Researcher: The target is a polyhydroxyalkanoic acid system protein from Myxococcota, possibly a single domain of it, and the binder is a nanobody.

Target sequence: MKTHKIPHDLDLDLAKLAARKAAEAYGERFAEYNYKANWVRDDRVELSFEVMGKRLDGAMTVKPRQLDLELDVPFMFRPFQSKAISLIEREALSWIEKARKGELS

Starting nanobody: EVQLVESGGGLVQPGRSLTLSCAASGFAVRDHVVGWYRQAPGKQRELVAAILRSLIDYADSVKGRFTISRDNAKNSIYLQMNSLRPEDTALYYCAAFFVSDFKRYWGQGTQVTVSS

Predicted structure:
Amino acid sequence: MKTHKIPHDLDLDLAKLAARKAAEAYGERFAEYNYKANWVRDDRVELSFEVMGKRLDGAMTVKPRQLDLELDVPFMFRPFQSKAISLIEREALSWIEKARKGELS
Amino acid sequence: EVQLVESGGGLVQPGRSLTLSCAASGFAVRDHVVGWYRQAPGKQRELVAAILRSLIDYADSVKGRFTISRDNAKNSIYLQMNSLRPEDTALYYCAAFFVSDFKRYWGQGTQVTVSS
């Protein structure tokens, strides 16, 4: 499992709130993929999806100046790993921007 | 526009064979995870077979009987269904998963009915 780092400039509590809001928002959007979000600490969420018969697992850890993304990509999906990381980073940056603008509701 | 159009369904007797076809447009099948799902009445849609490049996966219930294949030149995927059983009766859907938007696209479905 490879850790990908996404920088942010938010206050840590705001970054944690943004992560909570994002995880909640994705629950509805990704319900058809058996999306699960399990907060194992106040700063870390474990995520899973089922797509085309394969379980995709990941985790996000909220740190003071960065988000740490971990993905466990099944062998069939490995050709897409870099693209998946880029898309997740784009979503994360979008949520960071929402938090910066006070638009987390 | 992404489109998936299934064909080849029908009524067949147990033990017979059918070939389903799915013609794709708006994307290249070689570049995506594509496959077949099925939904029997009152049941959830379930994966039957998926293919990405040379990697293939089957549901346990169809292993050894069904074969997925891909024709990149025709931008199509196929499902050869041998030794059909009444339990294979379902609406069969072609599907493609796009990593770029994390979205699964569906065809309209083709009915397969296996009955005496």

What does the site look like?

Modeller: It spans target helices (F30, F75 to R90), strands (F49, V51, K54, L56) and loops (E32, Y33, M52, G53). All structures and binding effects here are predicted, not measured. Numbering is sequential along each chain, not an antibody scheme. Each trial is compared with the parent, the best design so far.

Researcher: The nanobody's D101, in CDR3, has no steady target contact. Does D101E reduce affinity?

Modeller: No, it raises predicted affinity and joins the parent. Glutamate only grazes target L87, but the binder's neighbouring F102 gains target L56 while losing a backbone hydrogen bond to Y33, so the benefit may be indirect.

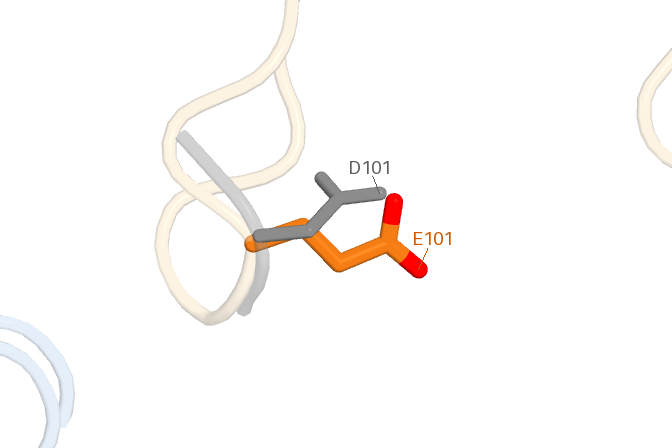
D101E, with the old side chain gray and the new orange; target residues, blue in close-ups, are too distant to appear here. Throughout, dashed lines are the polar contacts of just the one model drawn; the text goes by what most predictions agree on, which may be fewer bonds.

Researcher: In CDR3, the S100 backbone hydrogen-bonds to target R90. Should S100D go into affinity maturation?

Modeller: It is optional; predicted binding seems unaffected, so S100 stays. Aspartate brushes target K83, L87 and R90 without that bond, which may matter little.

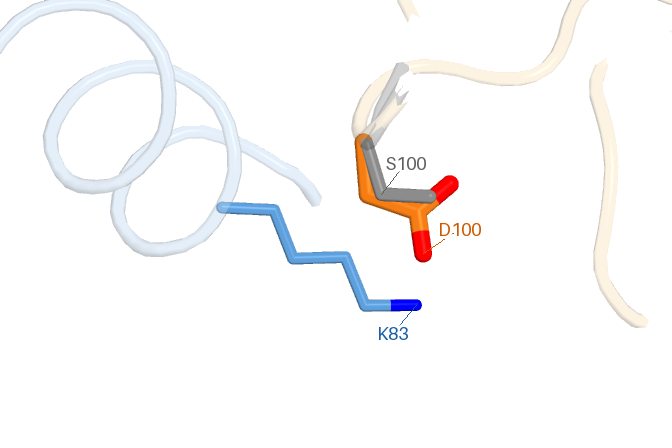
S100D beside target K83.

Researcher: I56, in CDR2, just reaches target M76. Does I56L improve binding?

Modeller: No, it is predicted to be roughly neutral, and I56 stays. Leucine also skims M76, suggesting a peripheral position.

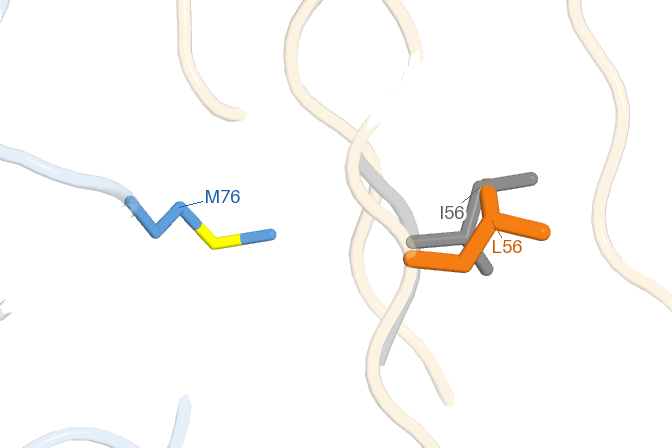
I56L beside target M76.

Researcher: V99, in CDR3, rests against target F80, K83 and A84. Does V99A weaken binding?

Modeller: No, modelled binding looks unaffected, and the parent stands. Alanine keeps only F80, while binder V33 gains target M76, perhaps compensating.

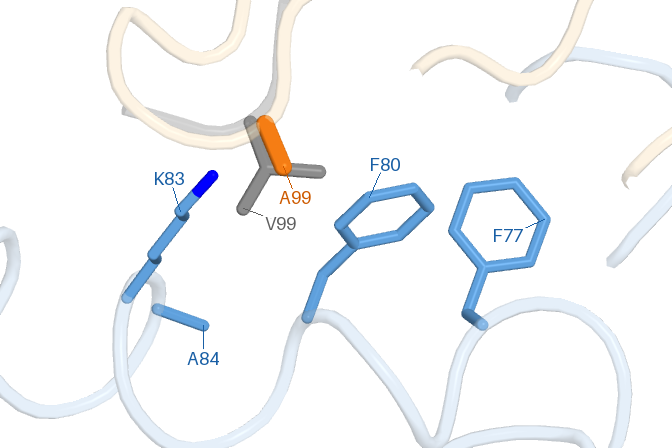
V99A with target F77, F80, K83 and A84.

Researcher: D57, in CDR2, lies against target K54 and forms a salt bridge with it. True or false: D57N binds less tightly than the parent.

Modeller: False; it is predicted to bind more tightly and is carried forward. Asparagine still touches K54 but trades the salt bridge for a hydrogen bond to the target's G53 backbone, and binder A50 gains target M52. An amide, able to donate hydrogen bonds, probably suits this loop better.

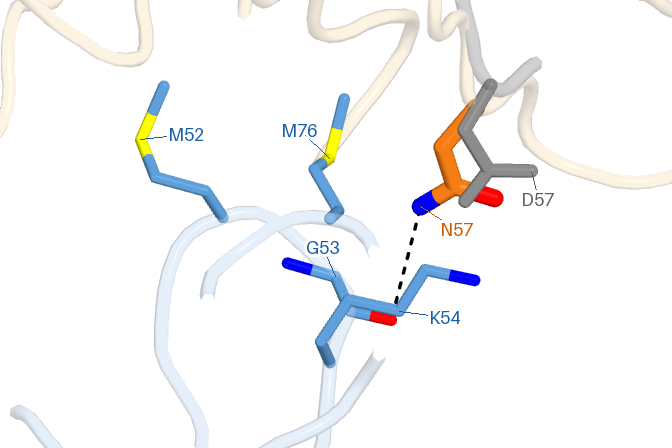
D57N with target M52, G53, K54 and M76.

Researcher: R104, in CDR3, forms a salt bridge with target E32 and hydrogen-bonds to its backbone. It also leans on target Y33 and M52, its own backbone bonding to Y33. Does R104G make the binder stick better?

Modeller: No, predicted binding is far worse. No reliable pose emerges, so contacts cannot explain it, though glycine may make the loop too flexible.

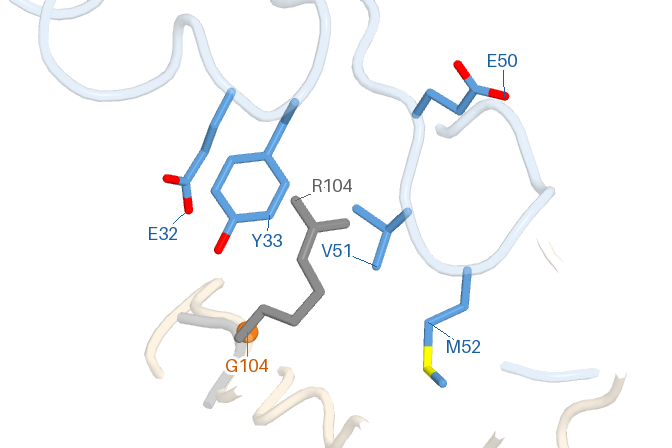
R104G with target E32, Y33 and M52.

Researcher: Does replacing that same arginine with asparagine, R104N, reduce affinity?

Modeller: No, computed affinity stays about level, and R104 remains. Asparagine keeps only the backbone bond to target Y33, suggesting the salt bridge is dispensable.

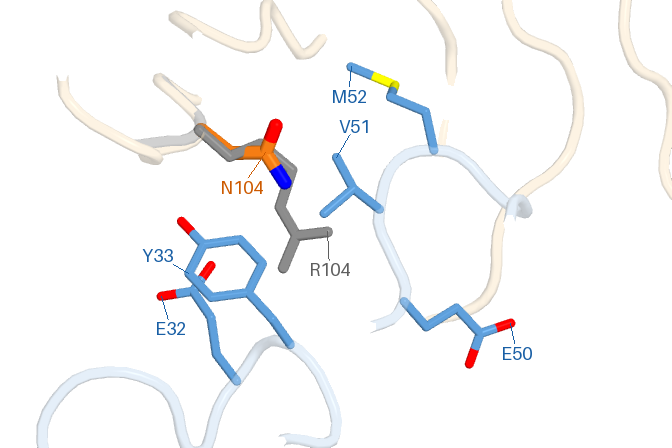
R104N with target E32, Y33 and M52.

Researcher: F102, in CDR3, nestles among target F30, Y33, F49, L56 and L87. Should F102P go into affinity maturation?

Modeller: No; it is predicted to undermine binding severely. The nanobody adopts a different pose, with proline against target F75. Losing the ring and constraining the backbone could both contribute.

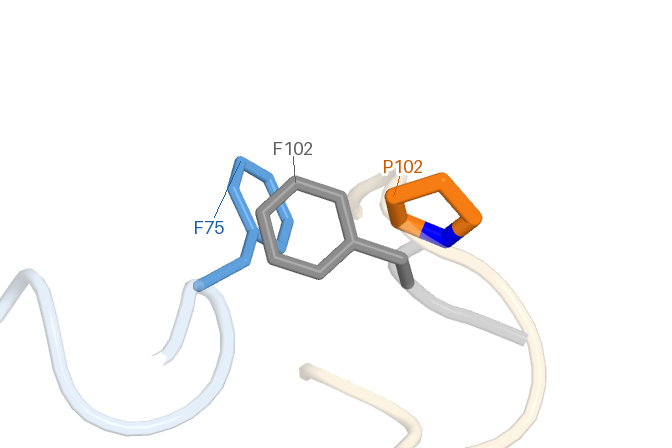
F102P with target F75, the old binder laid onto the new pose.

Researcher: Does F102M, in that same hydrophobic pocket, improve binding?

Modeller: No, it makes modelled binding much worse. Methionine keeps target F30, F49 and L87 and gains a backbone bond to Y33, but no longer packs against Y33 or L56. A flexible chain probably fills the pocket less well than a ring.

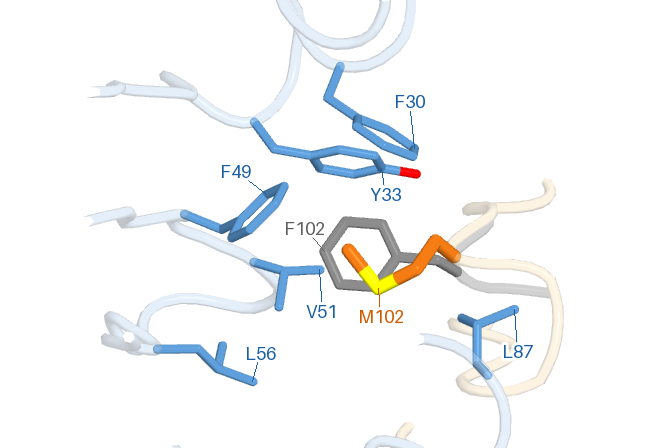
F102M with target F30, Y33, F49, L56 and L87.

Researcher: N57 bonds to the target's G53 backbone and touches K54. Does N57M weaken binding?

Modeller: Yes, greatly, in the prediction. Methionine touches both residues without the hydrogen bond, and binder L47, A50 and A95 lose contacts with the target's M52 and G53. The amide may help seat that loop.

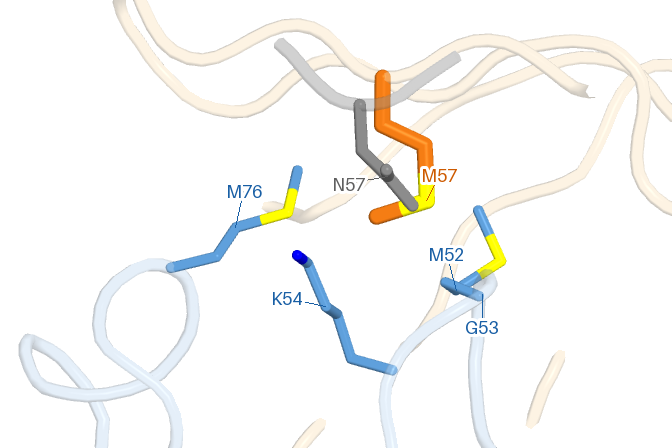
N57M with target M52, G53 and K54.

Researcher: K103, in CDR3, grazes target Y33. True or false: K103V binds less tightly than the parent.

Modeller: True, it is expected to bind less tightly. Valine also grazes Y33, but binder R104 loses target M52. The branched side chain may alter the loop's shape.

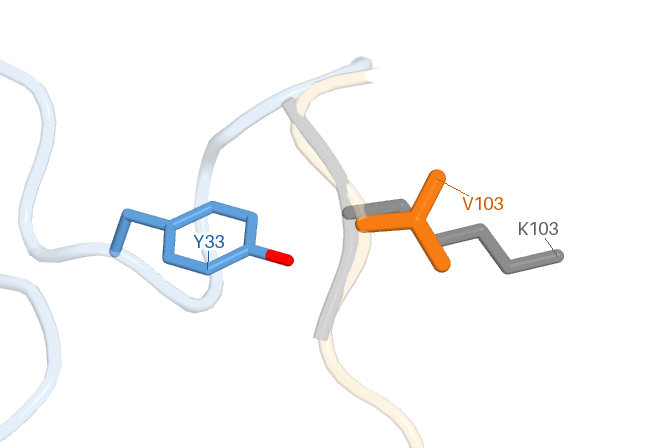
K103V beside target Y33.

Researcher: R104 engages target E32, Y33 and M52. Does R104K make the binder stick better?

Modeller: No, predicted binding is worse. Lysine keeps the salt bridge and the Y33 and M52 contacts but loses the bond to the E32 backbone. Binder Y37 and N57 also lose their bonds to the target backbone. Positive charge alone appears insufficient.

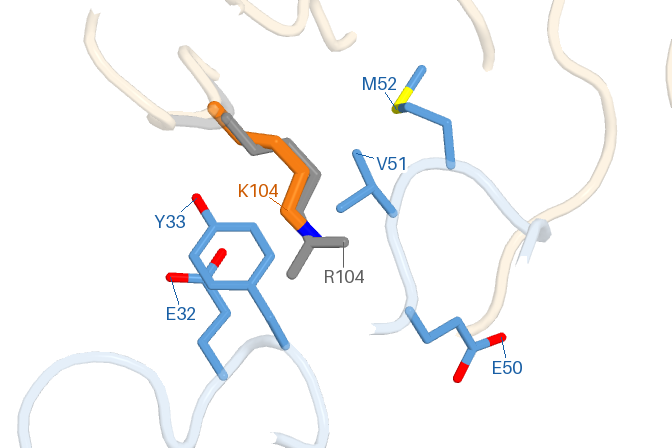
R104K with target E32, Y33 and M52.

Researcher: Back at F102, in the pocket around target F30 and F49, does F102L reduce affinity?

Modeller: Yes, computed affinity falls sharply. Leucine gains a backbone bond to target Y33 but packs against only F30 and L87. It is probably too small to span the pocket.

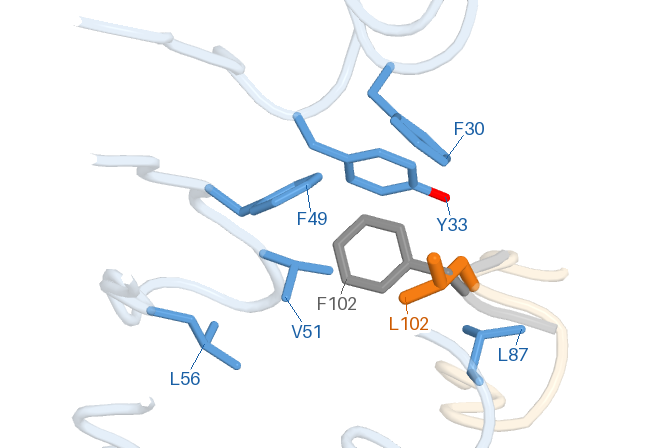
F102L with target F30, Y33, F49, L56 and L87.

Researcher: R53, in CDR2, rests on target P79. Should R53P go into affinity maturation?

Modeller: No; it seems to undermine predicted binding. Proline makes no lasting contact, and binder L52 loses target P79 and F80, perhaps because CDR2 is distorted.

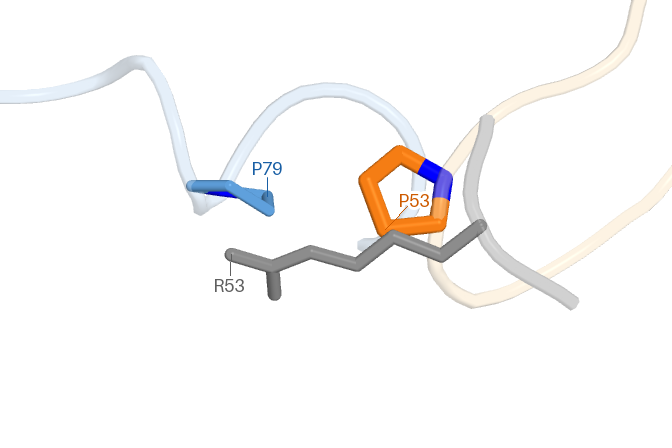
R53P beside target P79.

Researcher: F102Y adds a hydroxyl to the ring that sits among target F30, Y33 and F49. Does it improve binding?

Modeller: No, modelled binding is far worse. There is no trustworthy pose to read contacts from, but the pocket may lack room or a polar partner for the hydroxyl.

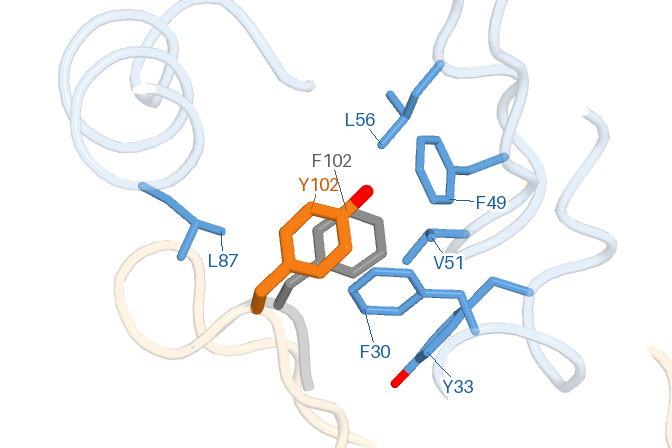
F102Y laid onto the parent's pose, with target F30, Y33, F49, L56 and L87.

Researcher: L52, in CDR2, contacts target M76, P79 and F80. Does L52F weaken binding?

Modeller: No, it strengthens predicted binding, and this replacement joins the parent. Phenylalanine keeps P79 and F80 and gives up M76, which binder V33 picks up. Its broad, flat face probably suits the proline and phenyl rings.

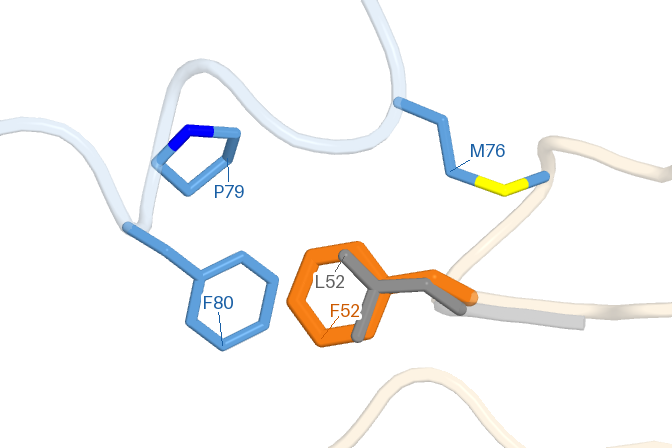
L52F with target M76, P79 and F80.

Researcher: F97, in CDR3, sits against target V51, M52 and F77. True or false: F97L binds less tightly than the parent.

Modeller: True, it is predicted to bind far less tightly. The pose shifts, leucine meets target Y33 instead, and binder V33 loses target M76, F77 and F80. The ring may be needed to bridge the target's loop and helix.

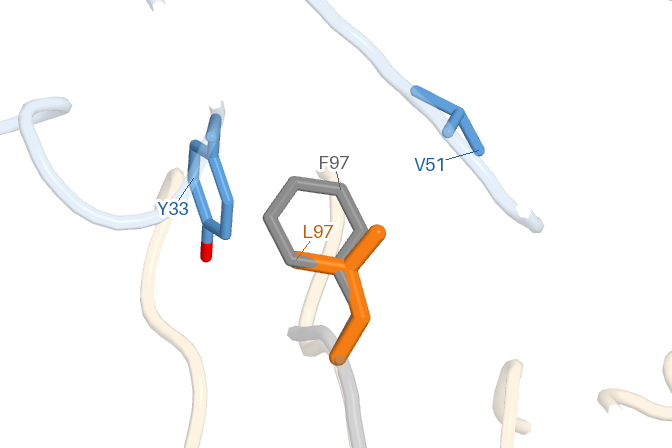
F97L with target Y33 and V51, the old binder laid onto the new pose.

Researcher: R104 still engages target E32, Y33 and M52. Does R104A make the binder stick better?

Modeller: No, computed binding is worse. Alanine keeps only the backbone bond to Y33, and binder F102 loses target L56. Asparagine keeps the same lone bond without a penalty, so this position's own contacts do not explain the difference.

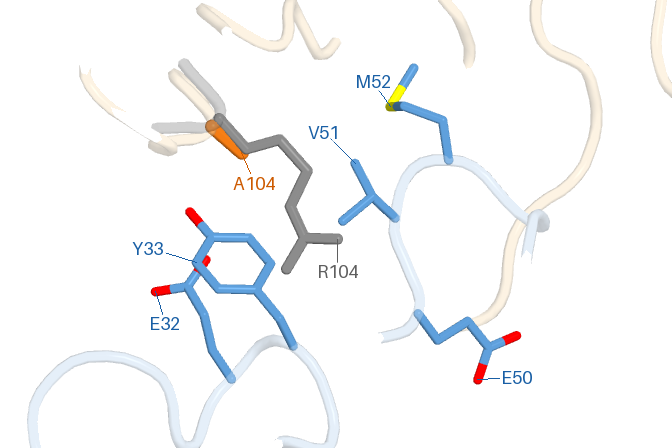
R104A with target E32, Y33 and M52.

Researcher: L55, in CDR2, lies on target F75 and M76. Does L55S reduce affinity?

Modeller: No, predicted affinity is about the same, and L55 stays. Serine touches both residues too, so a large hydrophobic side chain seems unnecessary here.

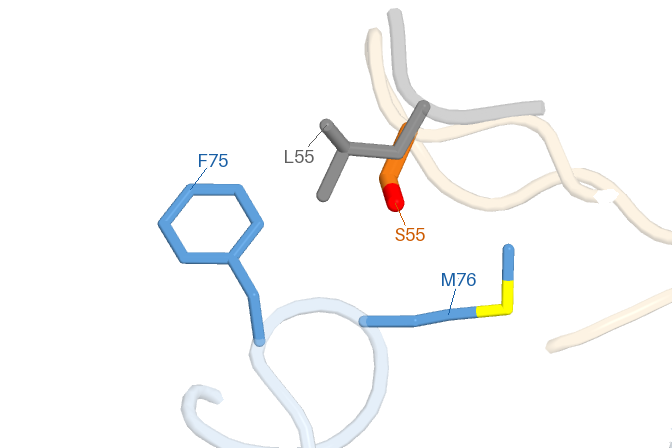
L55S with target F75 and M76.

Researcher: Which design comes out best overall?

Modeller: The one carrying L52F, D57N and D101E. It is predicted to bind far better than the start, with a confidently modelled interface.

Final nanobody: EVQLVESGGGLVQPGRSLTLSCAASGFAVRDHVVGWYRQAPGKQRELVAAIFRSLINYADSVKGRFTISRDNAKNSIYLQMNSLRPEDTALYYCAAFFVSEFKRYWGQGTQVTVSS

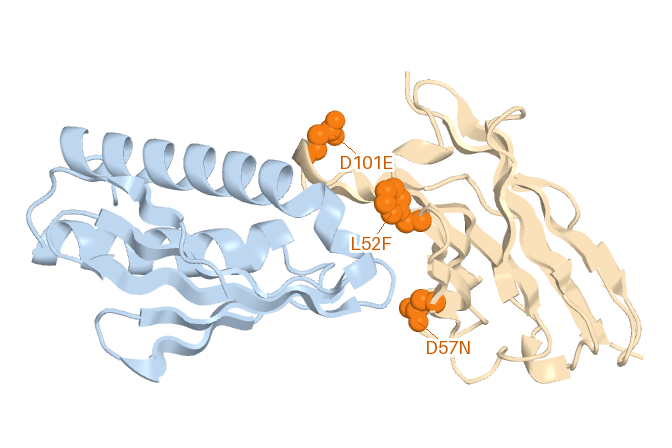
The final complex, with the target pale blue, the binder pale orange and side chains that differ from the start as orange spheres.

Researcher: What does this target want from a binder?

Modeller: The predictions favor phenylalanine at three binder positions: 102 in the pocket of target F30, Y33, F49, L56 and L87; 97 against target V51, M52 and F77; and 52 on target P79 and F80. They favor asparagine at 57, bonding to the target's loop backbone, and glutamate over aspartate at 101. Binder V33, Y37 and L47 surround target M52 but are untested.

At binder position 104, arginine and asparagine fare alike, while lysine, alanine and especially glycine do worse. Positions 55, 56, 99 and 100 tolerate the replacements tried. The predictions argue against proline at 53 and valine at 103, and strongly against methionine at 57, leucine at 97 and every alternative tried at 102, even tyrosine.